# A helical minibinder against a Sphingomonadaceae receiver domain

The target is a response regulator receiver domain-containing protein from Sphingomonadaceae, possibly shown here as one domain of a longer chain. All structures and binding outcomes below are computed from a modelled interface, and none has been measured.

Target sequence: MNRTSPPYPCVAIVDDEECVRTALAGLLRSVDVHSDLFESGLRLLEHDLSHFTLVLSDIQMPGLSGIELLDRIHSIAPDLPVALMTAFPDAEWRQRALEKGAYRFLAKPLDADAVIAMIEGLLGGAGQA

Starting binder, a minibinder of 71 residues: MRRRRRRRRLLRLLRELYFFALLNWRAYEKSHRRFMKRVPDPEKRRRIRREYERKKREYYRELDRIARLLR

In silico complex, binder last:
């Protein structure tokens, strides 16, 4: 880990519900992980995606869905992990999301330990490869 | 002291977890309410409501456990 130059990792959180964005930002802050909050996928796509280590997005959003966002992100930045969240997980949606390259598929209400473990795995995995 | 600093860090994590869990449930609750409007069959609505209430009790039981750890 080089402390002299590299930017800190940042998680993009995309969800149209303010309380979800606030909850996740607080959770990530408690483990010293920065996040940028977006109310929609279109807002996220206005930014340079190279800034982010992970995108954590809701599936069911007005306008651009999380599945559509996943496709758009991977057309621009194919190596950027995208984890998807939903209150209504079913096997077909899970399978579809993973086949499209979703890094994880998460059910709401979110499991805080699972979210933290996912992010720590991404940040820590760089040293193992 | 290392023990005092570790205790402060643990308490901060527990508070953030409690705050996360409260907002996490409120978001789920809003989604559940919207979903129920799209379920016209009264018997299916009753079954879904019973399942929701069971999940709510279990979730708040865990929330209460976290709150006790904050004391």

## The site and the starting interface

Receiver domains are the signalling modules that accept a phosphoryl group on a conserved aspartate. The surface used here combines a helical face with nearby loops. The target's C19, V20, T22, A23, L24, L27 and S30 lie in helices and offer a largely apolar strip, with A112 at the start of another helical stretch. The loops supply two acidic residues, D16 and E17, then A87 and F88, and finally K108, P109, L110 and D111.

The binder meets this surface mostly with its first helix. In the starting model, binder F20 is buried among target A23, L24, L27, L110 and A112, while L23 lies against C19, T22 and A23. Binder N24 touches P109 and L110 and hydrogen-bonds to the backbone of L110. Binder Y28 covers K108 and P109, S31 and F35 rest on F88, and K30 and R34 both form salt bridges with E17. The second helix contributes little beyond Y59, which sits on P109. This starting binder is the first baseline.

## L13T + Y28R

The first design carries two mutations in helix 1. In the baseline, L13 only grazes target S30, whereas Y28 lies across K108 and P109. Predicted binding of this binder to the target, given L13T + Y28R, drops, and the baseline is kept. The model gives no dependable placement for either new side chain. Arginine does bring a positive charge towards the target's K108, which may be unfavourable, but the two mutations arrive together and their effects cannot be separated here.

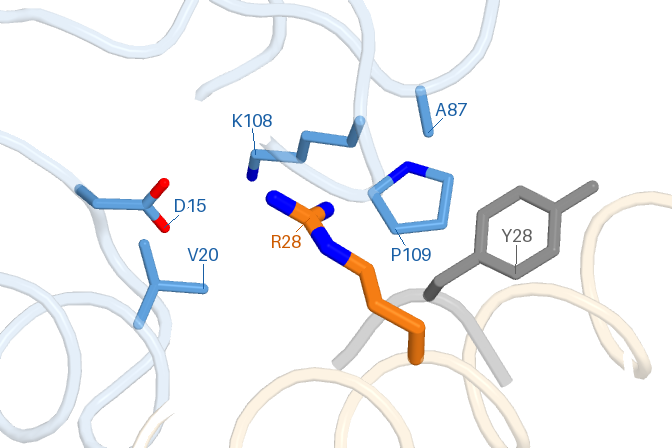
Close-up of Y28R, laid onto the earlier design's pose, with target residues D15, V20, A87, K108 and P109. Dashes in these pictures mark polar contacts in a single prediction; the text follows the consensus of the predictions, so the two can differ.

## S31N

S31 sits in helix 1, where its small side chain rests against the aromatic ring of target F88. The mutation replaces it with asparagine, which is larger and carries an amide. If you make S31N in this binder, binding to the target is predicted to go down, so the baseline stands. The new contacts cannot be read reliably from the model. A plausible reason is that the bulkier, polar amide is poorly suited to a place beside an apolar ring.

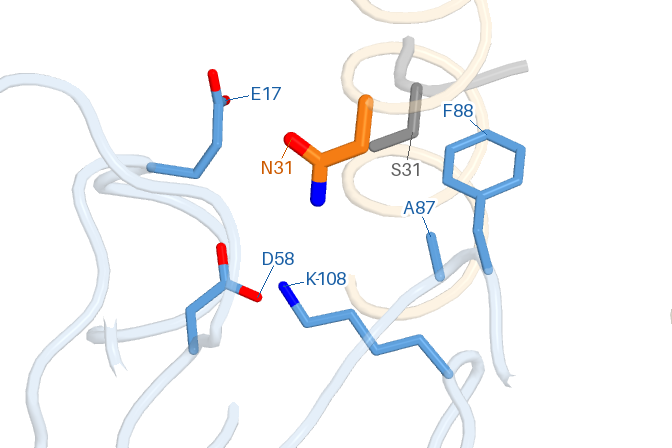
Close-up of S31N, with target residues E17, D58, A87, F88 and K108.

## F20V + A27V

Both mutations fall in helix 1. F20 fills the apolar pocket formed by target A23, L24, L27, L110 and A112, and A27 lightly touches C19 and V20. Valine is smaller than phenylalanine but larger than alanine, so the pair removes bulk at one position and adds it at the other. Predicted consequence of F20V + A27V: weakened binding. The baseline remains unchanged. With no trustworthy pose for the variant, the likely reasons are a less well filled pocket, crowding at position 27, or both, and this design does not distinguish them.

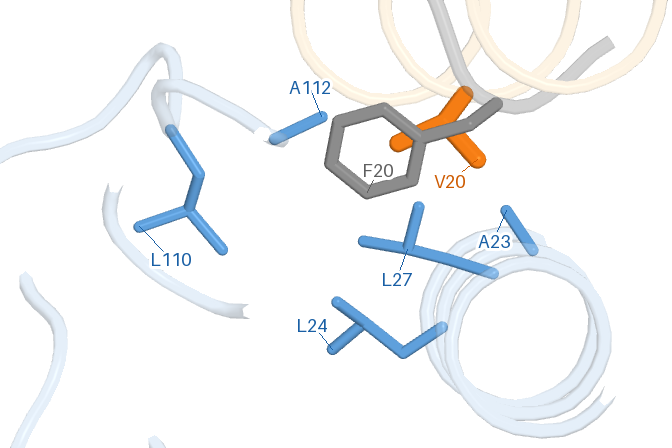
Close-up of F20V, with target residues A23, L24, L27, L110 and A112.

## F20Y

Here F20 changes alone. Its ring contacts the same five target residues, A23, L24, L27, L110 and A112, and tyrosine keeps that ring while adding a hydroxyl group. F20Y is expected to weaken binding, and the baseline is retained. The model does not resolve where the tyrosine settles. The probable cause is the cost of placing a polar group in surroundings made of alanine and leucine side chains.

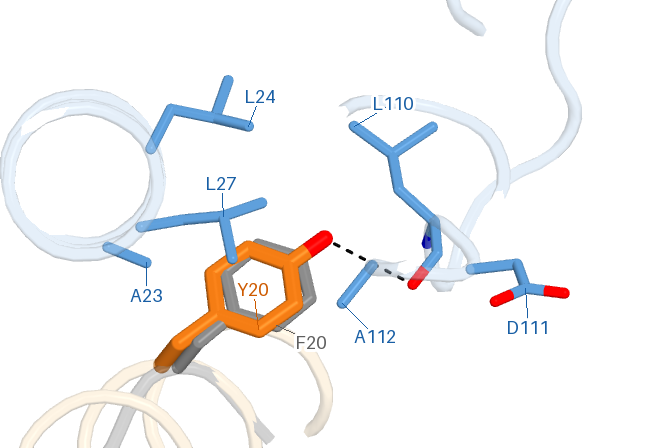
Close-up of F20Y, with target residues A23, L24, L27, L110, D111 and A112.

## I48V

I48 belongs to helix 2 and has no lasting contact with the target in the baseline. The mutation to valine trims the side chain slightly and leaves it apolar. Under I48V, the predicted affinity of this binder does not move, and the baseline is not replaced. V48 likewise makes no persistent contact. The result fits a conservative change at a position that, in this context, lies away from the interface.

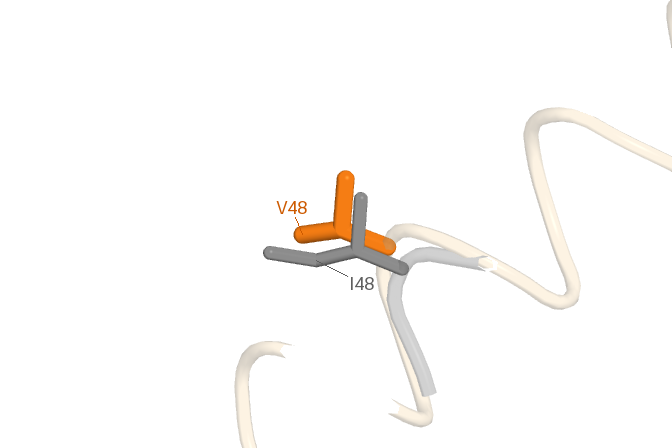
Close-up of I48V, where no target residue is close enough to be drawn.

## K44R

K44, also in helix 2, has no steady target partner. Arginine preserves its positive charge on a larger head group. Predicted binding of this binder to the target, given K44R, stays level, so lysine remains in the baseline. R44 finds no stable contact either. Elsewhere the model shifts: binder A27 now rests on C19, Y28 reaches A87, and R34 pairs with D16, while E16 leaves S30. These small exchanges bring no predicted net benefit, and the retained charge probably explains why so little changes at position 44 itself.

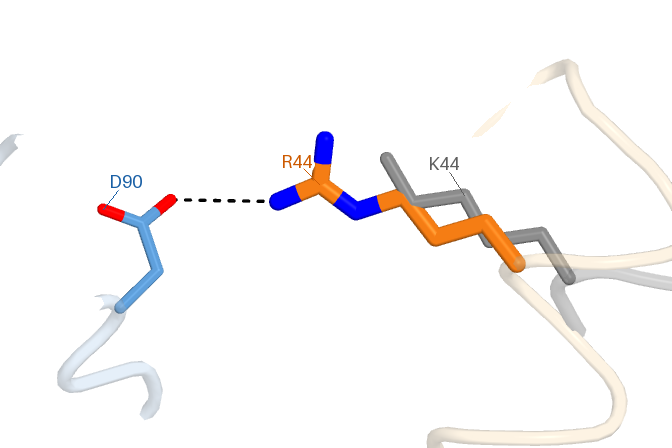
Close-up of K44R, with the old binder laid onto the new pose and target residue D90 drawn.

## Y59W

Y59 is the one helix 2 side chain with a clear role in the starting interface, lying against target P109. Tryptophan offers a larger aromatic surface at the same position. If you make Y59W in this binder, binding to the target is predicted to stay put, and the baseline keeps its tyrosine. W59 loses the steady contact with P109, while binder Y28 gains one with A87. The level outcome suggests that the aromatic contact from position 59 contributes little, though the gain at Y28 may also offset its loss.

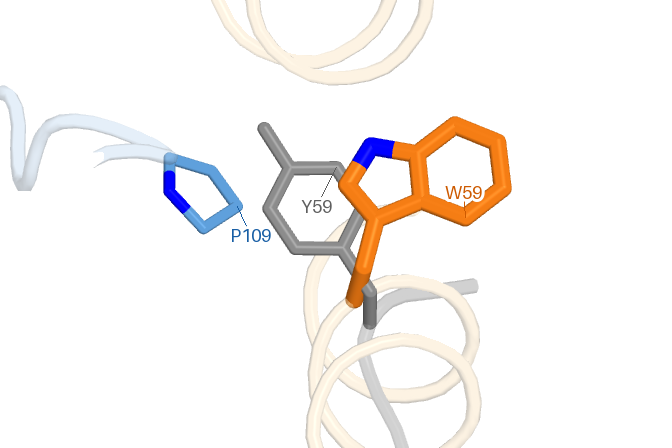
Close-up of Y59W, with target residue P109.

## F35Y

F35 lies towards the end of helix 1, with its ring against target F88. Tyrosine retains the ring and adds a hydroxyl group. Predicted consequence of F35Y: preserved binding. The baseline is left as it is. Y35 maintains the contact with F88, which suggests that aromatic character is what counts here and that the extra polar group is tolerated.

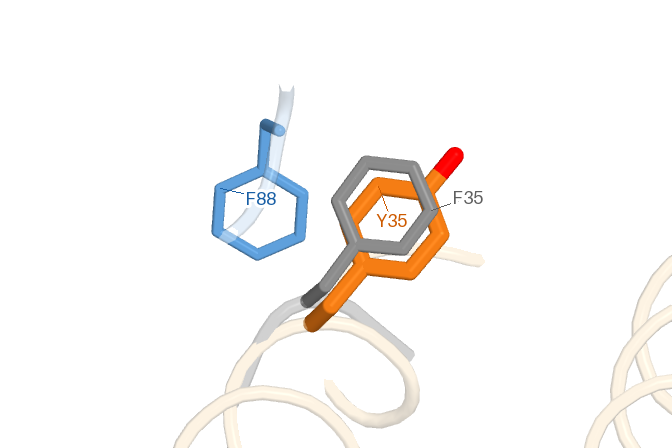
Close-up of F35Y, with target residue F88.

## H32Y + I48V

This design joins a helix 1 mutation, H32Y, to the helix 2 mutation I48V. Neither H32 nor I48 holds a steady contact with the target in the baseline. H32Y + I48V is expected to improve binding, and both mutations are carried forward into a new baseline. Y32 and V48 now both lie against target F88, and binder Y28 extends to A87 and F88. The larger apolar and aromatic cover over F88 is a reasonable explanation. Since I48V alone leaves the prediction level, the gain seems to need H32Y, either by itself or in combination with V48.

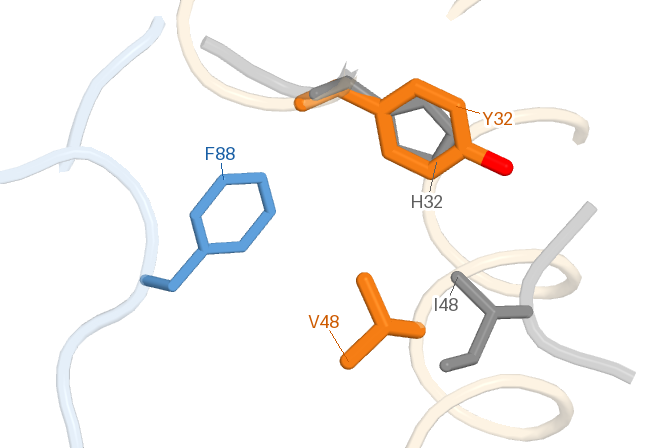
Close-up of H32Y and I48V, with target residue F88.

## R34K

R34 forms a salt bridge from helix 1 to target E17. Lysine is a different positively charged side chain at the same position. Under R34K, the predicted affinity of this binder does not move, so arginine stays in the baseline. K34 keeps the salt bridge with E17, and binder S31 rests on F88 in the new model. The shared positive charge is the simplest explanation for the level result.

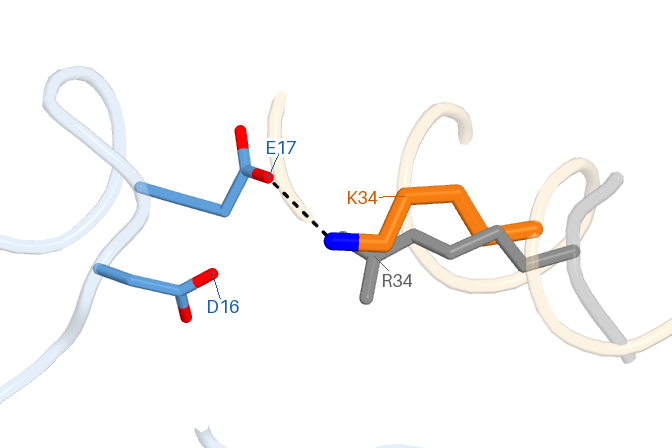
Close-up of R34K, with target residues D16 and E17.

## A27G

A27 faces the target's C19 and V20 from helix 1 and touches them only lightly. Glycine removes its methyl group, leaving no side chain beyond hydrogen. Predicted binding of this binder to the target, given A27G, rises, and G27 joins the baseline. The residue still makes only slight contact, now with E17 as well as C19 and V20. The smaller residue may ease a close approach between the helix and the target, although the contacts alone do not prove this.

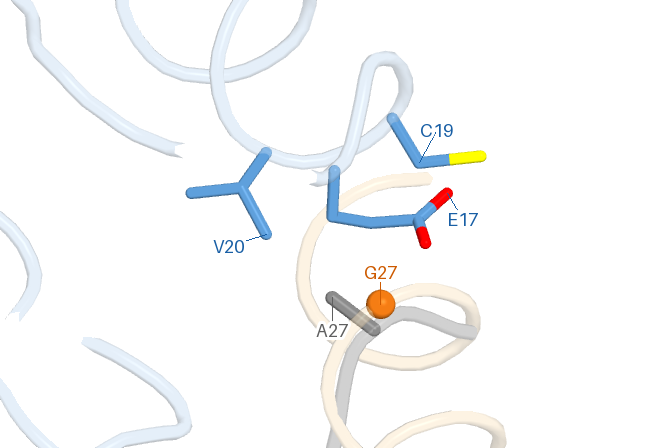
Close-up of A27G, with target residues E17, C19 and V20.

## N24M

N24 lies in the middle of helix 1, touching target P109 and L110 and hydrogen-bonding to the backbone of L110. Methionine gives up that polar interaction for a longer, apolar side chain. If you make N24M in this binder, binding to the target is predicted to go up, and M24 enters the baseline. It keeps P109 and L110 and adds V20 and L24, while binder Y59 again meets P109. The wider apolar contact probably more than repays the lost hydrogen bond.

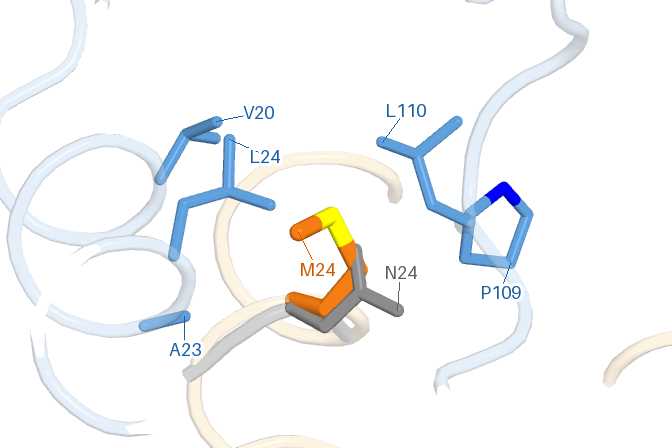
Close-up of N24M, with target residues V20, A23, L24, P109 and L110.

## Y28A

In the current baseline, Y28 covers target A87, K108 and P109 from helix 1. Alanine removes nearly all of that side chain. Predicted consequence of Y28A: severely weakened binding. The baseline keeps its tyrosine. A28 touches only P109. New contacts appear elsewhere, with binder R34 pairing with D16, F35 meeting Q60 and K44 pairing with D90, yet they do not compensate in the prediction. The loss of a large aromatic surface is the likely reason.

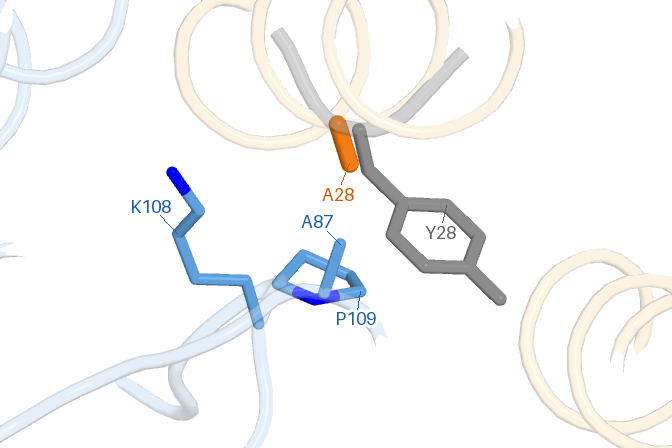
Close-up of Y28A, with target residues A87, K108 and P109.

## G27A

This mutation restores alanine at position 27, where the baseline glycine lightly touches target E17, C19 and V20. G27A is expected to weaken binding, and glycine is retained. A27 meets the same three residues just as lightly, and binder Y28 gains F88. The contacts therefore do not explain the decline. Its direction does match the gain from A27G, which supports the inference that even one methyl group is a disadvantage here.

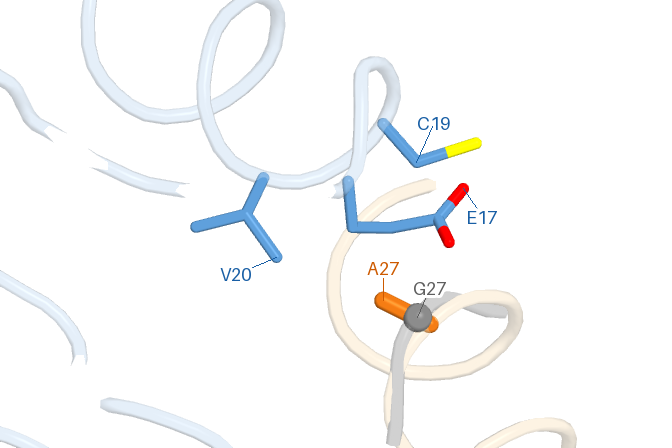
Close-up of G27A, with target residues E17, C19 and V20.

## M24L

M24 spans target V20, L24, P109 and L110. Leucine is also apolar, but its side chain is branched and shorter. Under M24L, the predicted affinity of this binder moves sharply downward, and methionine stays in the baseline. L24 of the binder meets target A23, L24 and L110, losing V20 and P109. Binder F20 also gives up L24 and L110 while gaining G26, E16 leaves S30, and R34 pairs with D16. Apolar character alone thus seems insufficient, and the reach of methionine appears to matter.

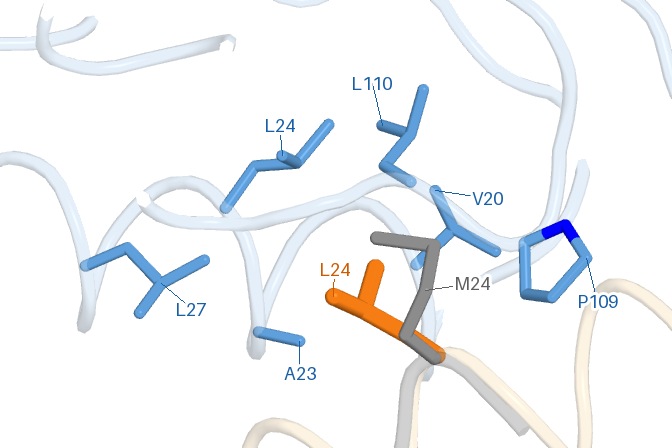
Close-up of M24L, with target residues V20, A23, L24, L27, P109 and L110.

## Y59S

Y59 reaches target P109 from helix 2 in the baseline. Serine replaces the aromatic ring with a small polar side chain. Predicted binding of this binder to the target, given Y59S, rises, and S59 is carried forward. It only brushes P109. Shedding contact while gaining predicted affinity is not something the listed contacts explain, but a large aromatic side chain is evidently not required here. One possibility is that the smaller residue relieves crowding near P109.

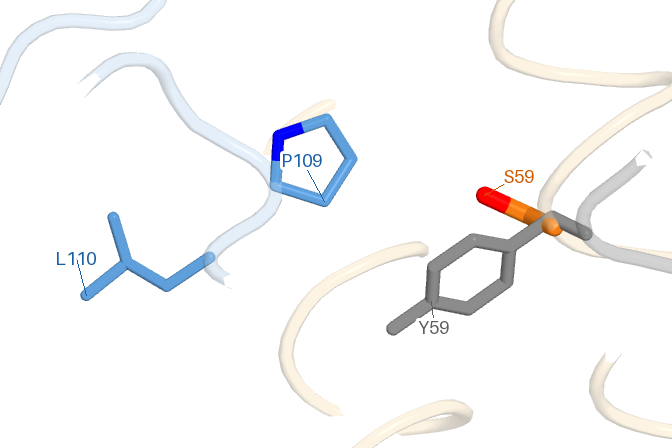
Close-up of Y59S, with target residues P109 and L110.

## R34K on the Y59S baseline

The same exchange of arginine for lysine is now made on the updated baseline, where R34 still pairs with target E17. If you make R34K in this binder, binding to the target is predicted to stay put, and arginine remains. K34 again forms the salt bridge with E17. As before, retaining the positive charge appears to be enough.

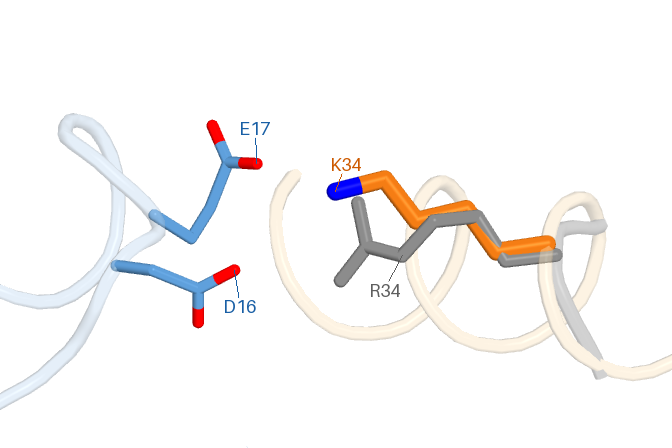
Close-up of R34K on the updated baseline, with target residues D16 and E17.

## M24N

This mutation returns asparagine to position 24, where methionine touches target V20, A23, P109 and L110 in the current baseline. Predicted consequence of M24N: weakened binding. Methionine is kept. N24 contacts P109 and L110 and regains the hydrogen bond to the backbone of L110, but it no longer reaches V20 or A23. The result mirrors N24M and suggests that apolar coverage is worth more here than the single polar interaction.

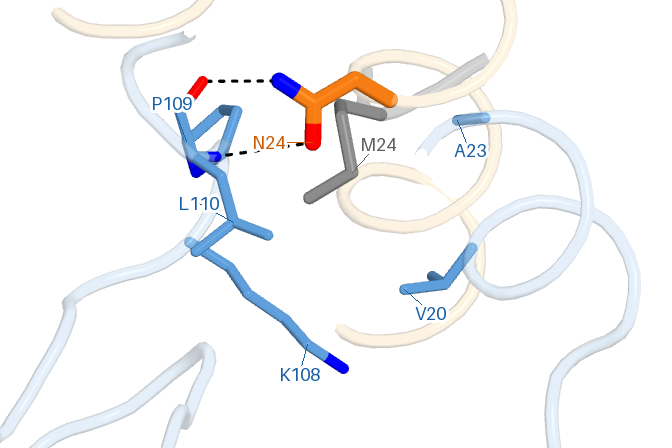
Close-up of M24N, with target residues V20, A23, K108, P109 and L110.

## K44R on the Y59S baseline

K44 still has no steady partner on the target, and arginine once more preserves its charge. K44R is expected to leave binding as is, and lysine stays. R44 now makes slight contact with target D90. The charges are complementary, but so marginal a contact probably adds little.

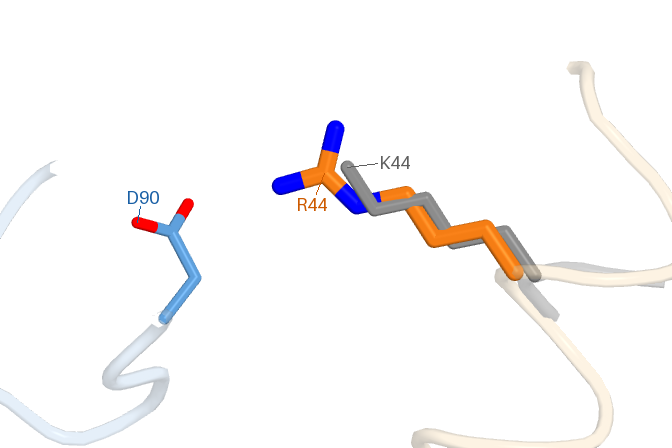
Close-up of K44R on the updated baseline, with target residue D90.

## The final design

The best design is the baseline reached with Y59S, which carries N24M, A27G, H32Y, I48V and Y59S relative to the start. Its predicted binding is far stronger than that of the starting binder, and its modelled interface is confident.

Final binder sequence: MRRRRRRRRLLRLLRELYFFALLMWRGYEKSYRRFMKRVPDPEKRRRVRREYERKKRESYRELDRIARLLR

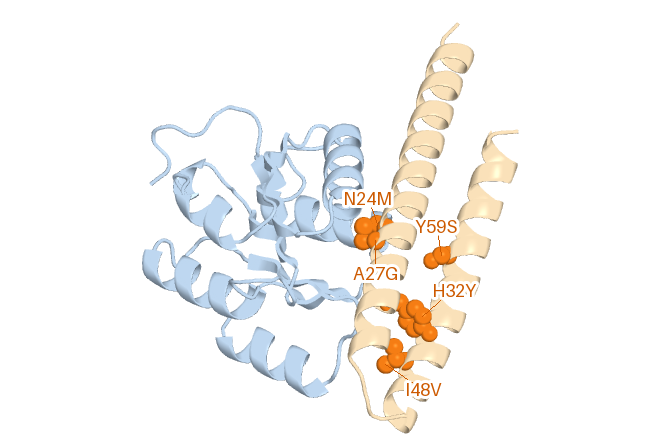
The whole final complex, with the target in pale blue, the binder in pale orange and the side chains that differ from the start as orange spheres.

## What this target wants from a binder

The predictions favor a binder whose first helix carries most of the interface. At position 20, they favor phenylalanine in the pocket of target A23, L24, L27, L110 and A112: an added hydroxyl group is unfavourable, and the smaller valine does poorly in a pair that leaves its own effect uncertain. At position 24, a long, flexible apolar side chain is favored. Methionine outperforms both asparagine, despite its hydrogen bond, and the shorter, branched leucine.

Position 28 calls for a large aromatic residue over A87, F88, K108 and P109. Alanine is strongly disfavored, while the case against arginine is less certain because it is modelled only alongside L13T. Position 27 favors glycine, and added bulk is best avoided there.

Around target F88, the predictions favor a small residue at position 31 and an aromatic one at position 35, where phenylalanine and tyrosine perform alike. Tyrosine at position 32 appears helpful, though it is modelled only with V48. At position 34, a positive charge facing E17 suffices, whether from arginine or lysine.

The second helix is more permissive. Position 44 accepts either basic residue, and position 59 does not need an aromatic side chain against P109, with serine the favored choice on the later baseline. The broader lesson is that more contacts do not always mean better predicted binding: what matters is apolar reach where the surface is greasy, charge beside the acidic loop, and little bulk where the helix runs close.